The target was a bacterial protein of the Activator of Hsp90 ATPase 1 family, possibly a single domain of it. Its site was a largely hydrophobic patch, formed by a leucine-rich helical stretch and neighbouring strands and loops. All structures and binding outcomes described here were computed, and none was measured.

Target sequence: MQSPFPHLLEEFVVVTAPMERVERVITDEALMKRWMSPAVQFTPLDGWQFERGARWRLRLTGVGPLLEAGYVVVERRPGLVLWAFDGFWEGFDAWQWLPWQERSDQTLIHNRVEYRLRVPGLDLIWPLTVAPLMKLDAQAQMVRLRQICEQREAVQFQP

Starting minibinder, 90 residues: SEDEELKALLKRLEKKAKGKGLKLVPLKSEKGNGFTALIETKKPAEVDFKVFFEILIELAKNKKFLKQLKADPSVMKAYKKAFVESIFAN

The predicted pose of the binder on its target:
């Protein structure tokens, strides 16, 4: 794993949900499609799985293959998924979720992305243009993720 | 010359951006060292992002543009401010 990369995107959120529920929301296909940014198309190439070696592909919505990167899961543990990626950008994308302050009903979710752009010179322009957009998009993504984690499906109890 | 090539590039990109939710706005360097252009967006939903990224890539490959951007921190700051503000206008 190469370090350091010149760009960093990092977000945290504390959710009122147990770690097991957060795990499900982060990894379930139907649920992930609800919180994942609509700006990206993140596609499994080896079926919907997060085991080490699983390949994924990222494209930006509406941009086609111009900006495409391959992702590979390089580490998977309870409460952790780490991808390494390469394509239009190179780096790693880490998702971690841990009990918050030893409370079973609260979970800290942490996403950290470190990367560089592969087009020469783009690293200079990116912080001025795209990186602020990515930050806002990532923040909105975390809000949707928290909302889903904290929802309770209505359970109709019929006598 | 590099200056003429950059001027031609900026003019071509300005035309490419027209009608695509993007605008290249001319900006003279505070140091008076040349010409550059800011990228503004109207609304994220109106932006043709394929064209946006094509413009970024072409600018990133032009050595004179990058040199001018590096040479004048006030242009870099104005560039970031203009783009960020244009996204938040709505």
């Amino acid at each position: 794993m190469q370090s350091p990369f010149p760009h960093l995107l990092e977000e945290f959120v504390v959710v009122t949900a147990p770690m097991e529920r957060v795990e499900r929301v982060i990894t379930d296909e139907a649920l992930m499609k609800r919180w994942m940014s609509p700006a990206v198309q993140f596609t499994p190439l080896d079926g919907w799985q997060f085991e080490r070696g699983a390949r994924w592909r990222l494209r930006l919505t509406g941009v086609g293959p111009l900006l495409e990167a391959g992702y590979v899961v390089v580490e998977r543990r309870p409460g952790l998924v780490l991808w390494a990626f390469d394509g239009f950008w190179e780096g790693f994308d880490a998702w971690q979720w841990l009990p918050w302050q030893e409370r079973s009903d609260q979970t800290l979710i942490h996403n950290r992305v470190e990367y560089r752009l592969r087009v020469p010179g783009l690293d200079l322009i990116w912080p001025l243009t795209v990186a602020p957009l990515m930050k806002l998009d990532a923040q909105a993504q975390m809000v949707r993720l928290r909302q889903i984690c904290e929802q309770r499906e209505a359970v109709q109890f019929q006598p | 010359s590099e200056d003429e090539e950059l001027k031609a590039l900026l003019k071509r990109l300005e035309k490419k951006a027209k009608g695509k939710g993007l605008k290249l706005v001319p900006l003279k360097s505070e140091k008076g060292n040349g010409f550059t252009a800011l990228i503004e967006t109207k609304k994220p939903a109106e932006v043709d992002f394929k064209v946006f990224f094509e413009i970024l890539i072409e600018l990133a490959k032009n050595k004179k543009f990058l040199k001018q951007l590096k040479a004048d921190p006030s242009v870099m700051k104005a560039y970031k401010k203009a783009f960020v503000e244009s996204i938040f206008a709505n």

The binder's second, third and fourth helices lay against the target, mainly along its Gly121 to Leu136 stretch. A script chose swaps in the binder, and each candidate was compared with its parent, the best design up to that point.

The first candidate combined Phe53Trp, Lys61Asn and Tyr79Phe. Phe53 had nestled among the target's Leu60, Val63, Leu67, Trp126 and Val130, while Lys61 met its Val119 and Tyr79 its Leu128 and Thr129. Predicted binding was far weaker. No reliable bound arrangement emerged, and the swaps could not be judged separately.

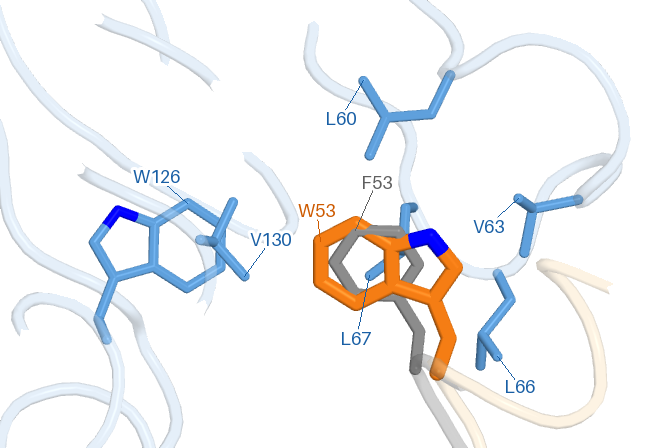
Phe53Trp near the target's Leu60, Val63, Leu67, Trp126 and Val130, with the old side chain gray, the new one orange and target residues blue. These views use one predicted model apiece and draw its polar contacts as dashes; the text goes by what most predictions agree on, which may be fewer bonds.

Leu56His, Lys70Met and Lys80Met replaced residues resting on the target's Thr129, Leu124 and Leu128, respectively. This candidate ranked far worse and could not be placed with confidence. A polar histidine may have suited the greasy interface poorly, though either methionine could have contributed.

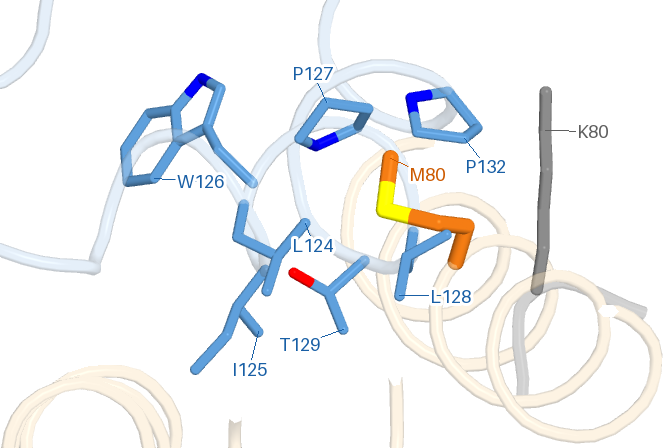
Lys80Met laid onto the parent's pose, near the target's Pro127, Leu128 and Thr129.

Next came Ala60Glu, Phe65Tyr and Tyr79Met. Ala60 had sat against the target's Gly121 and Leu122, Phe65 against its Ile125, and Tyr79 against its Leu128 and Thr129. The candidate came out far behind in the prediction, with an uncertain pose. A larger, charged residue at the close approach of Ala60 was one plausible cause.

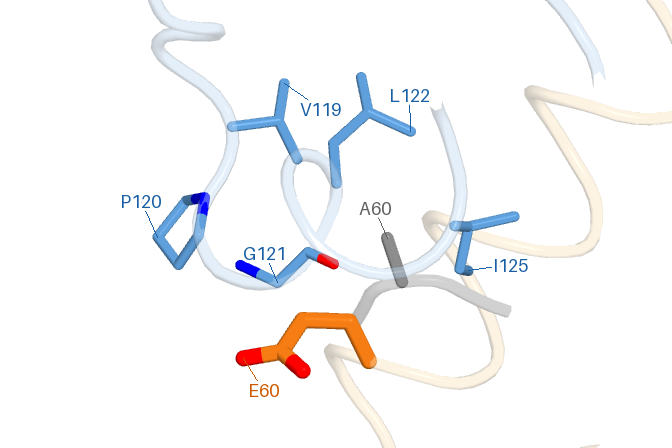
Ala60Glu laid onto the parent's pose, beside the target's Gly121 and Leu122.

Phe52Val changed a second-helix residue that touched the target's Val130. It underperformed badly in silico. The binder no longer settled convincingly on the target, perhaps because valine was too short to fill the ring's space.

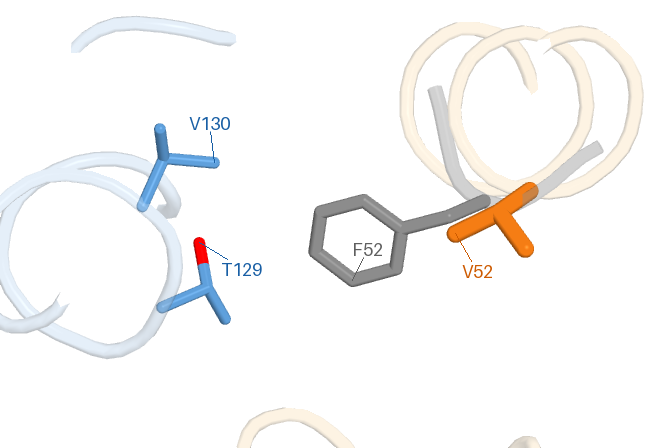
Phe52Val with the target's Thr129 and Val130.

Phe52Tyr, Phe53Leu and Phe83Glu altered the phenylalanines on the target's Val130, in the hollow by its Trp126, and on its Thr129 and Leu133, respectively. The candidate ranked worse. In a shifted pose, Tyr52 hydrogen-bonded to the backbone of target Thr129 and lay against that residue, Val130 and Leu133. Leu53 kept only the target's Leu67 and Trp126, and Glu83 just grazed its Gln2. The lost hydrophobic packing probably outweighed the new bond.

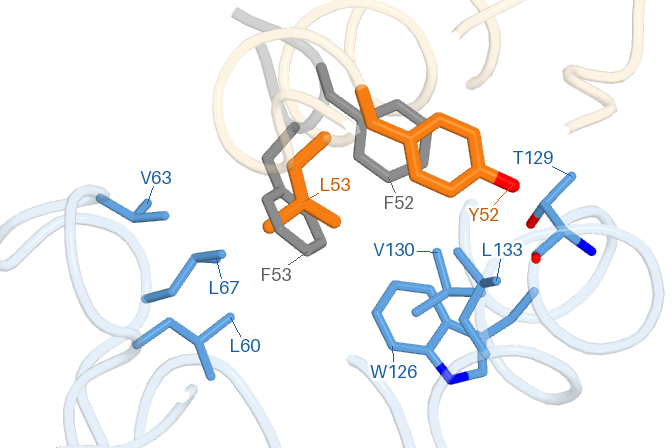
Phe53Leu and Phe52Tyr among the target's Leu67, Trp126, Thr129, Val130 and Leu133.

Another candidate carried Leu59Arg, Lys80Tyr and Val84Ile. Leu59 had only brushed the target's Ile125, whereas Lys80 leaned on its Leu128 and Val84 on its Pro132. Predicted binding dropped sharply. Without a trustworthy pose, there were no contacts to explain why.

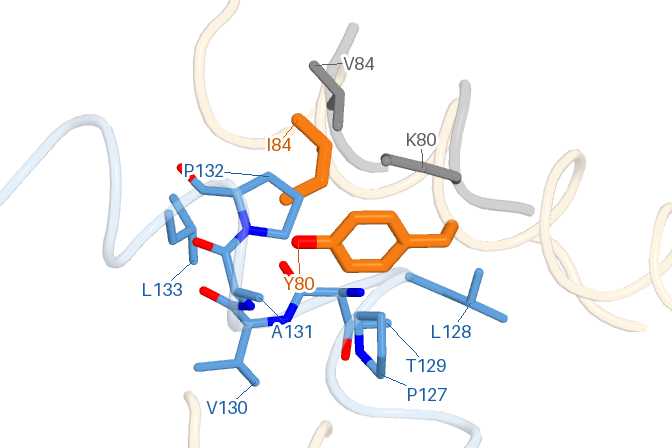
Lys80Tyr and Val84Ile laid onto the parent's pose, near the target's Leu128 and Pro132.

Met76Tyr, Lys80Trp and Val84Tyr put aromatic rings along the fourth helix, where Met76 and Lys80 had met the target's Leu128 and Val84 its Pro132. The result came out behind in the prediction. Tyr76 hardly reached target Leu128, Trp80 moved to Thr129, and Tyr84 to Thr129 and Leu133. Despite gains elsewhere, binder Phe52, Lys61 and Leu69 each lost a partner, suggesting that the bulk had unseated other parts of the interface.

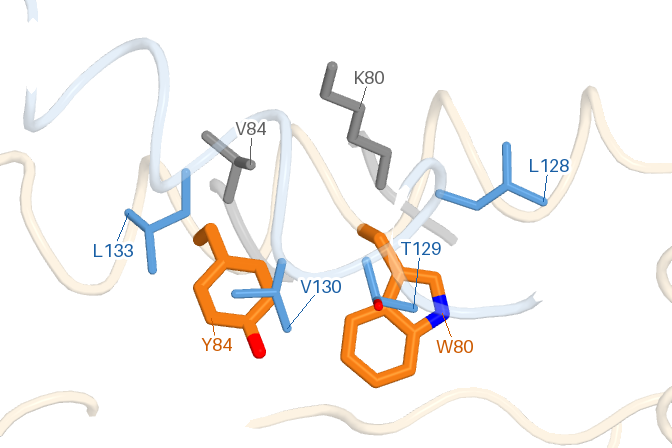
Val84Tyr and Lys80Trp near the target's Leu128, Thr129 and Leu133, with the old binder laid onto the new pose.

Leu56Val, Ala60Glu and Phe65Trp changed the residues facing the target's Thr129, its Gly121 and Leu122, and its Ile125, respectively. The candidate ranked far below the parent and had no dependable pose. Glu60 was again a suspect, although it had not been tested alone.

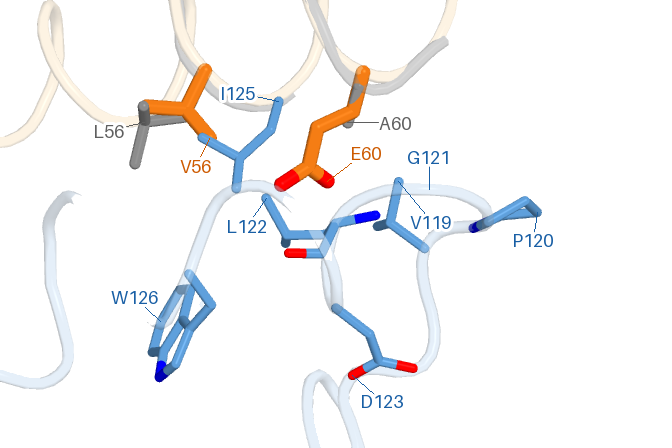
Ala60Glu and Leu56Val laid onto the parent's pose, near the target's Gly121, Leu122 and Ile125.

Phe53Trp was then tried by itself, at the position enclosed by the target's Leu60, Val63, Leu67, Trp126 and Val130. Predicted binding was much weaker, and the placement was again unreliable. The larger indole probably overfilled the hollow, and this swap alone could have accounted for the first candidate's result.

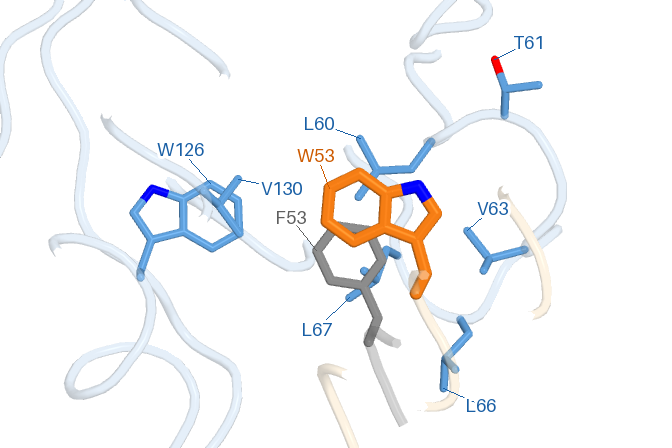
Phe53Trp among the target's Leu60, Val63, Leu67, Trp126 and Val130.

Ile87Met changed a fourth-helix residue that rested on the target's Leu133. The candidate outperformed the starting design in silico and became the parent. Met87 kept that contact, and binder Phe88 now reached target Leu133 too. A flexible, unbranched side chain may have let the end of the helix settle more closely.

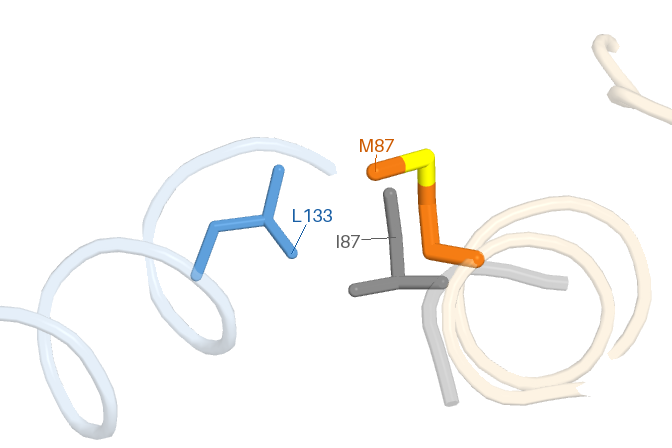
Ile87Met beside the target's Leu133.

Pro44Leu, Phe65Tyr and Met76Leu were added together. Pro44, in a loop, had no lasting contact with the target, Phe65 touched its Ile125 and Met76 its Leu128. This candidate came out far ahead in the prediction and became the parent, with Met87 retained. Leu44 reached the target's Leu133, Tyr65 stayed on its Ile125, and Leu76 spanned its Leu124 and Leu128. Binder Phe52 gained target Leu133 and Met87 gained Pro132, while binder Leu56, Leu69 and Phe88 each gave up a contact. Fuller coverage of the target's leucines was a likely reason, but no single swap could be credited.

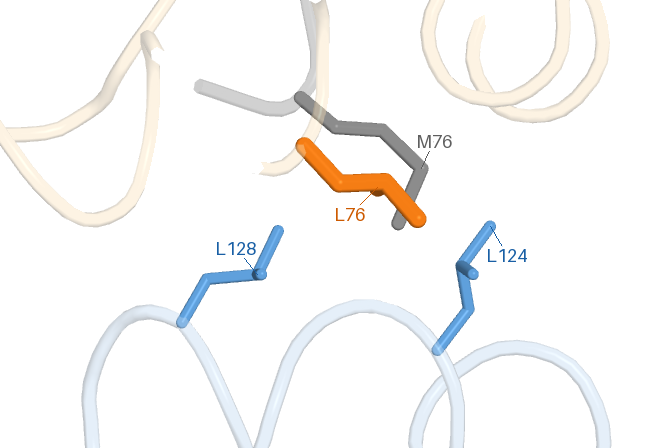
Met76Leu with the target's Leu124 and Leu128.

Ala60Tyr enlarged the second-helix residue lying against the target's Gly121 and Leu122. It ranked far worse, leaving no credible pose. Together with the glutamate candidates, this suggested that the helices approached too closely here for a large side chain, charged or not.

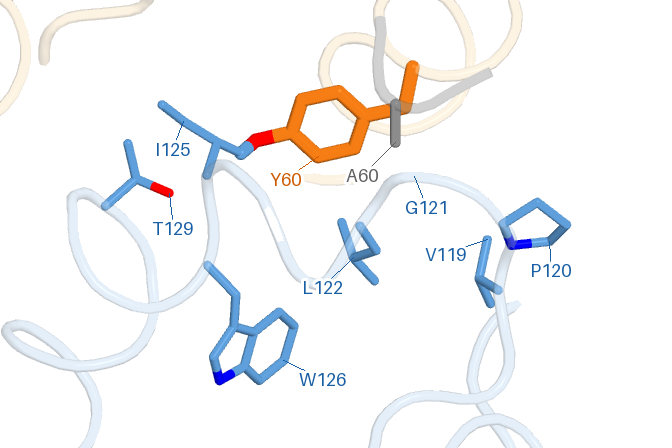
Ala60Tyr near the target's Gly121, Leu122 and Ile125.

Phe49Met replaced a second-helix ring that only skimmed the target's Val63 and Leu133. Predicted binding was essentially unchanged, and the parent was kept. Met49 still grazed target Val63, so the position seemed peripheral enough to accept either hydrophobic residue.

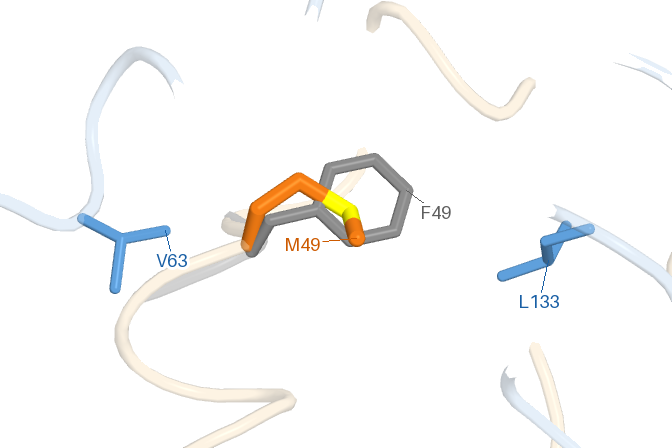
Phe49Met with the target's Val63 and Leu133.

Lys50Ile swapped a second-helix lysine that in the parent lay on the target's Val63. The candidate underperformed by a wide margin in silico. Ile50 touched both Gly62 and Val63 of the target, but binder Ile57 lost target Leu66, and binder Leu69 and Leu76 lost target Leu124. The stiffer, branched residue may have tilted the binder, trading a local gain for distant losses.

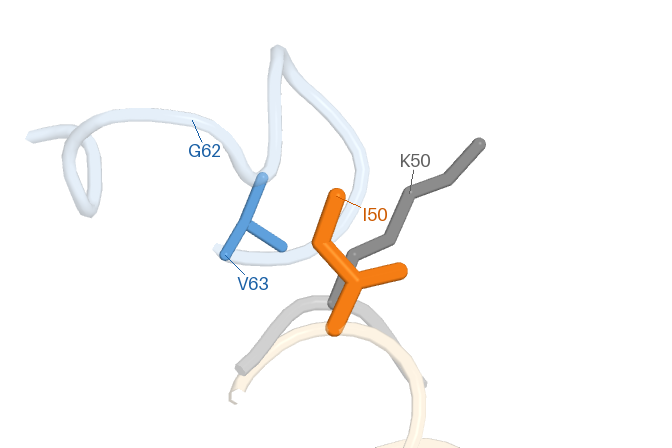
Lys50Ile beside the target's Gly62 and Val63.

Leu76Phe changed the residue bridging the target's Leu124 and Leu128. It came out behind in the prediction. Phe76 kept both partners, yet binder Met87 lost target Pro132. The ring may have nudged the fourth helix, in keeping with the poor reach of tyrosine here earlier.

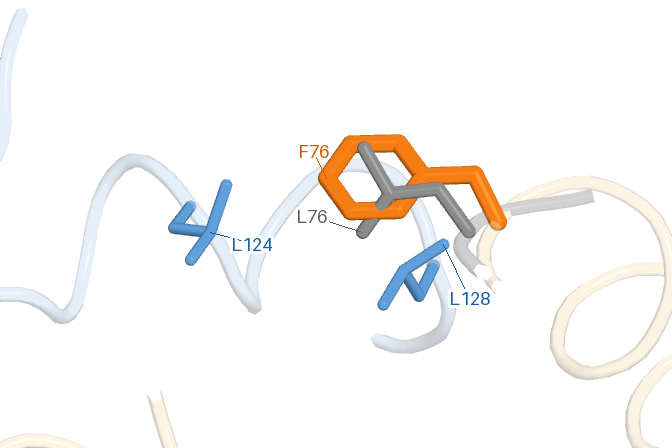
Leu76Phe against the target's Leu124 and Leu128.

Phe83Glu, now alone, replaced the ring covering the target's Thr129 and Leu133. Predicted binding was weaker. Glu83 retained only Thr129, and binder Val84 came away from target Pro132. A carboxylate was probably a poor substitute for a broad nonpolar face beside leucine.

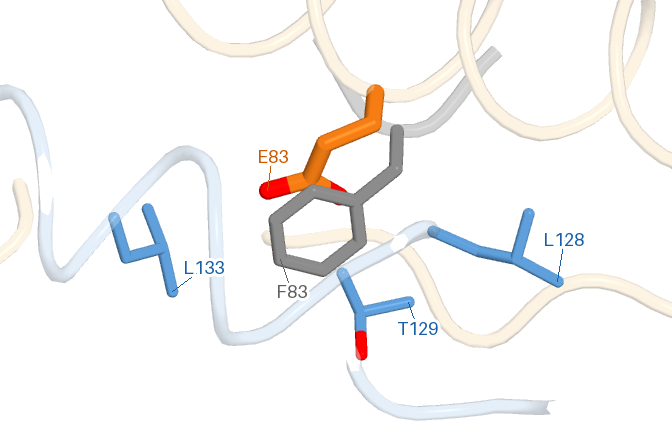
Phe83Glu near the target's Leu128, Thr129 and Leu133.

Phe53Leu, Phe83Val and Val84Leu altered the residues in the hollow by the target's Trp126, on its Thr129 and Leu133, and on its Pro132, respectively. The candidate ranked far worse. Leu53 lost the target's Leu60 and Val130, and Val83 and Leu84 made only glancing contact. Binder Phe52 and Leu56 picked up target Thr129, while Lys80 left target Leu128. The smaller residues at 53 and 83 likely left gaps, though the swaps' shares were unresolved.

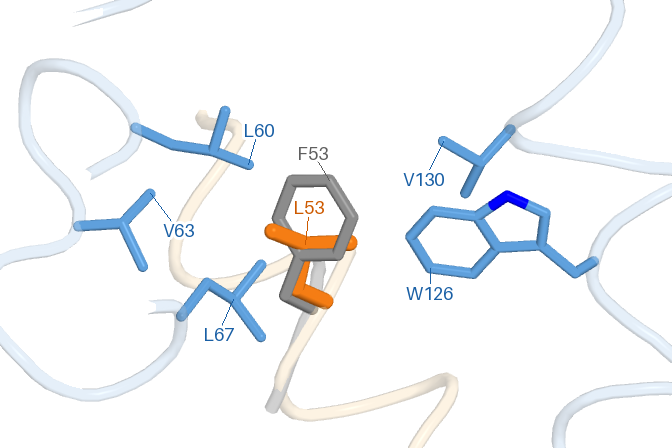
Phe53Leu among the target's Leu60, Val63, Leu67, Trp126 and Val130.

Tyr79Trp changed the fourth-helix residue lying across the target's Leu128 and Thr129. The candidate fell far behind in the prediction. Trp79 held only Leu128, and binder Met87 lost target Pro132, so the wider ring may have displaced the helix.

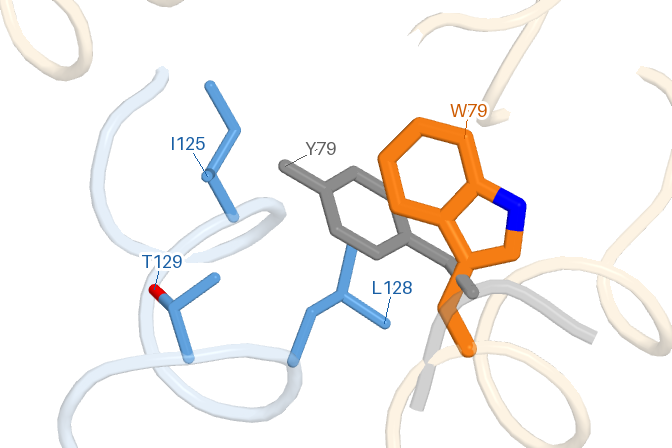
Tyr79Trp near the target's Ile125, Leu128 and Thr129.

The best design overall carried Pro44Leu, Phe65Tyr, Met76Leu and Ile87Met. It ranked far better than the start, and its interface was predicted with confidence.

Final sequence: SEDEELKALLKRLEKKAKGKGLKLVPLKSEKGNGFTALIETKKLAEVDFKVFFEILIELAKNKKYLKQLKADPSVLKAYKKAFVESMFAN

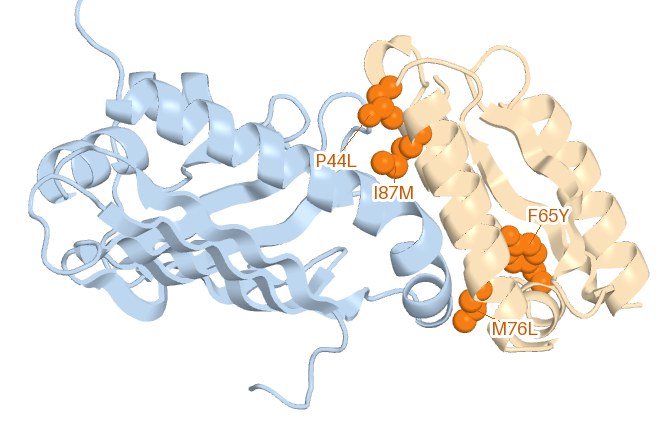
The final complex, with the target pale blue, the binder pale orange and the side chains that differed from the start as orange spheres.

For this target, the predictions favored closely fitted hydrophobic side chains. On the binder's second helix, they favored phenylalanine at 53, in the hollow formed by the target's Leu60, Val63, Leu67, Trp126 and Val130. They also favored an aromatic ring at 52 over target Val130, a small residue at 60 against target Gly121 and Leu122, and lysine over isoleucine at 50. On the third helix, Tyr65, Leu66, Leu69 and Lys70 covered the target's Leu124 and Ile125.

On the fourth helix, the predictions favored leucine at 76, tyrosine at 79, phenylalanine at 83 and methionine at 87, which together followed the target from Leu124 to Leu136. Binder Leu44 added cover on target Leu133, although it and Tyr65 were supported only as a set with Leu76. The changes to avoid were tryptophan at 53 or 79, bulk at 60 or 76, a short side chain at 52 and a negative charge at 83. An extra local contact was not enough to strengthen predicted binding when packing was lost elsewhere.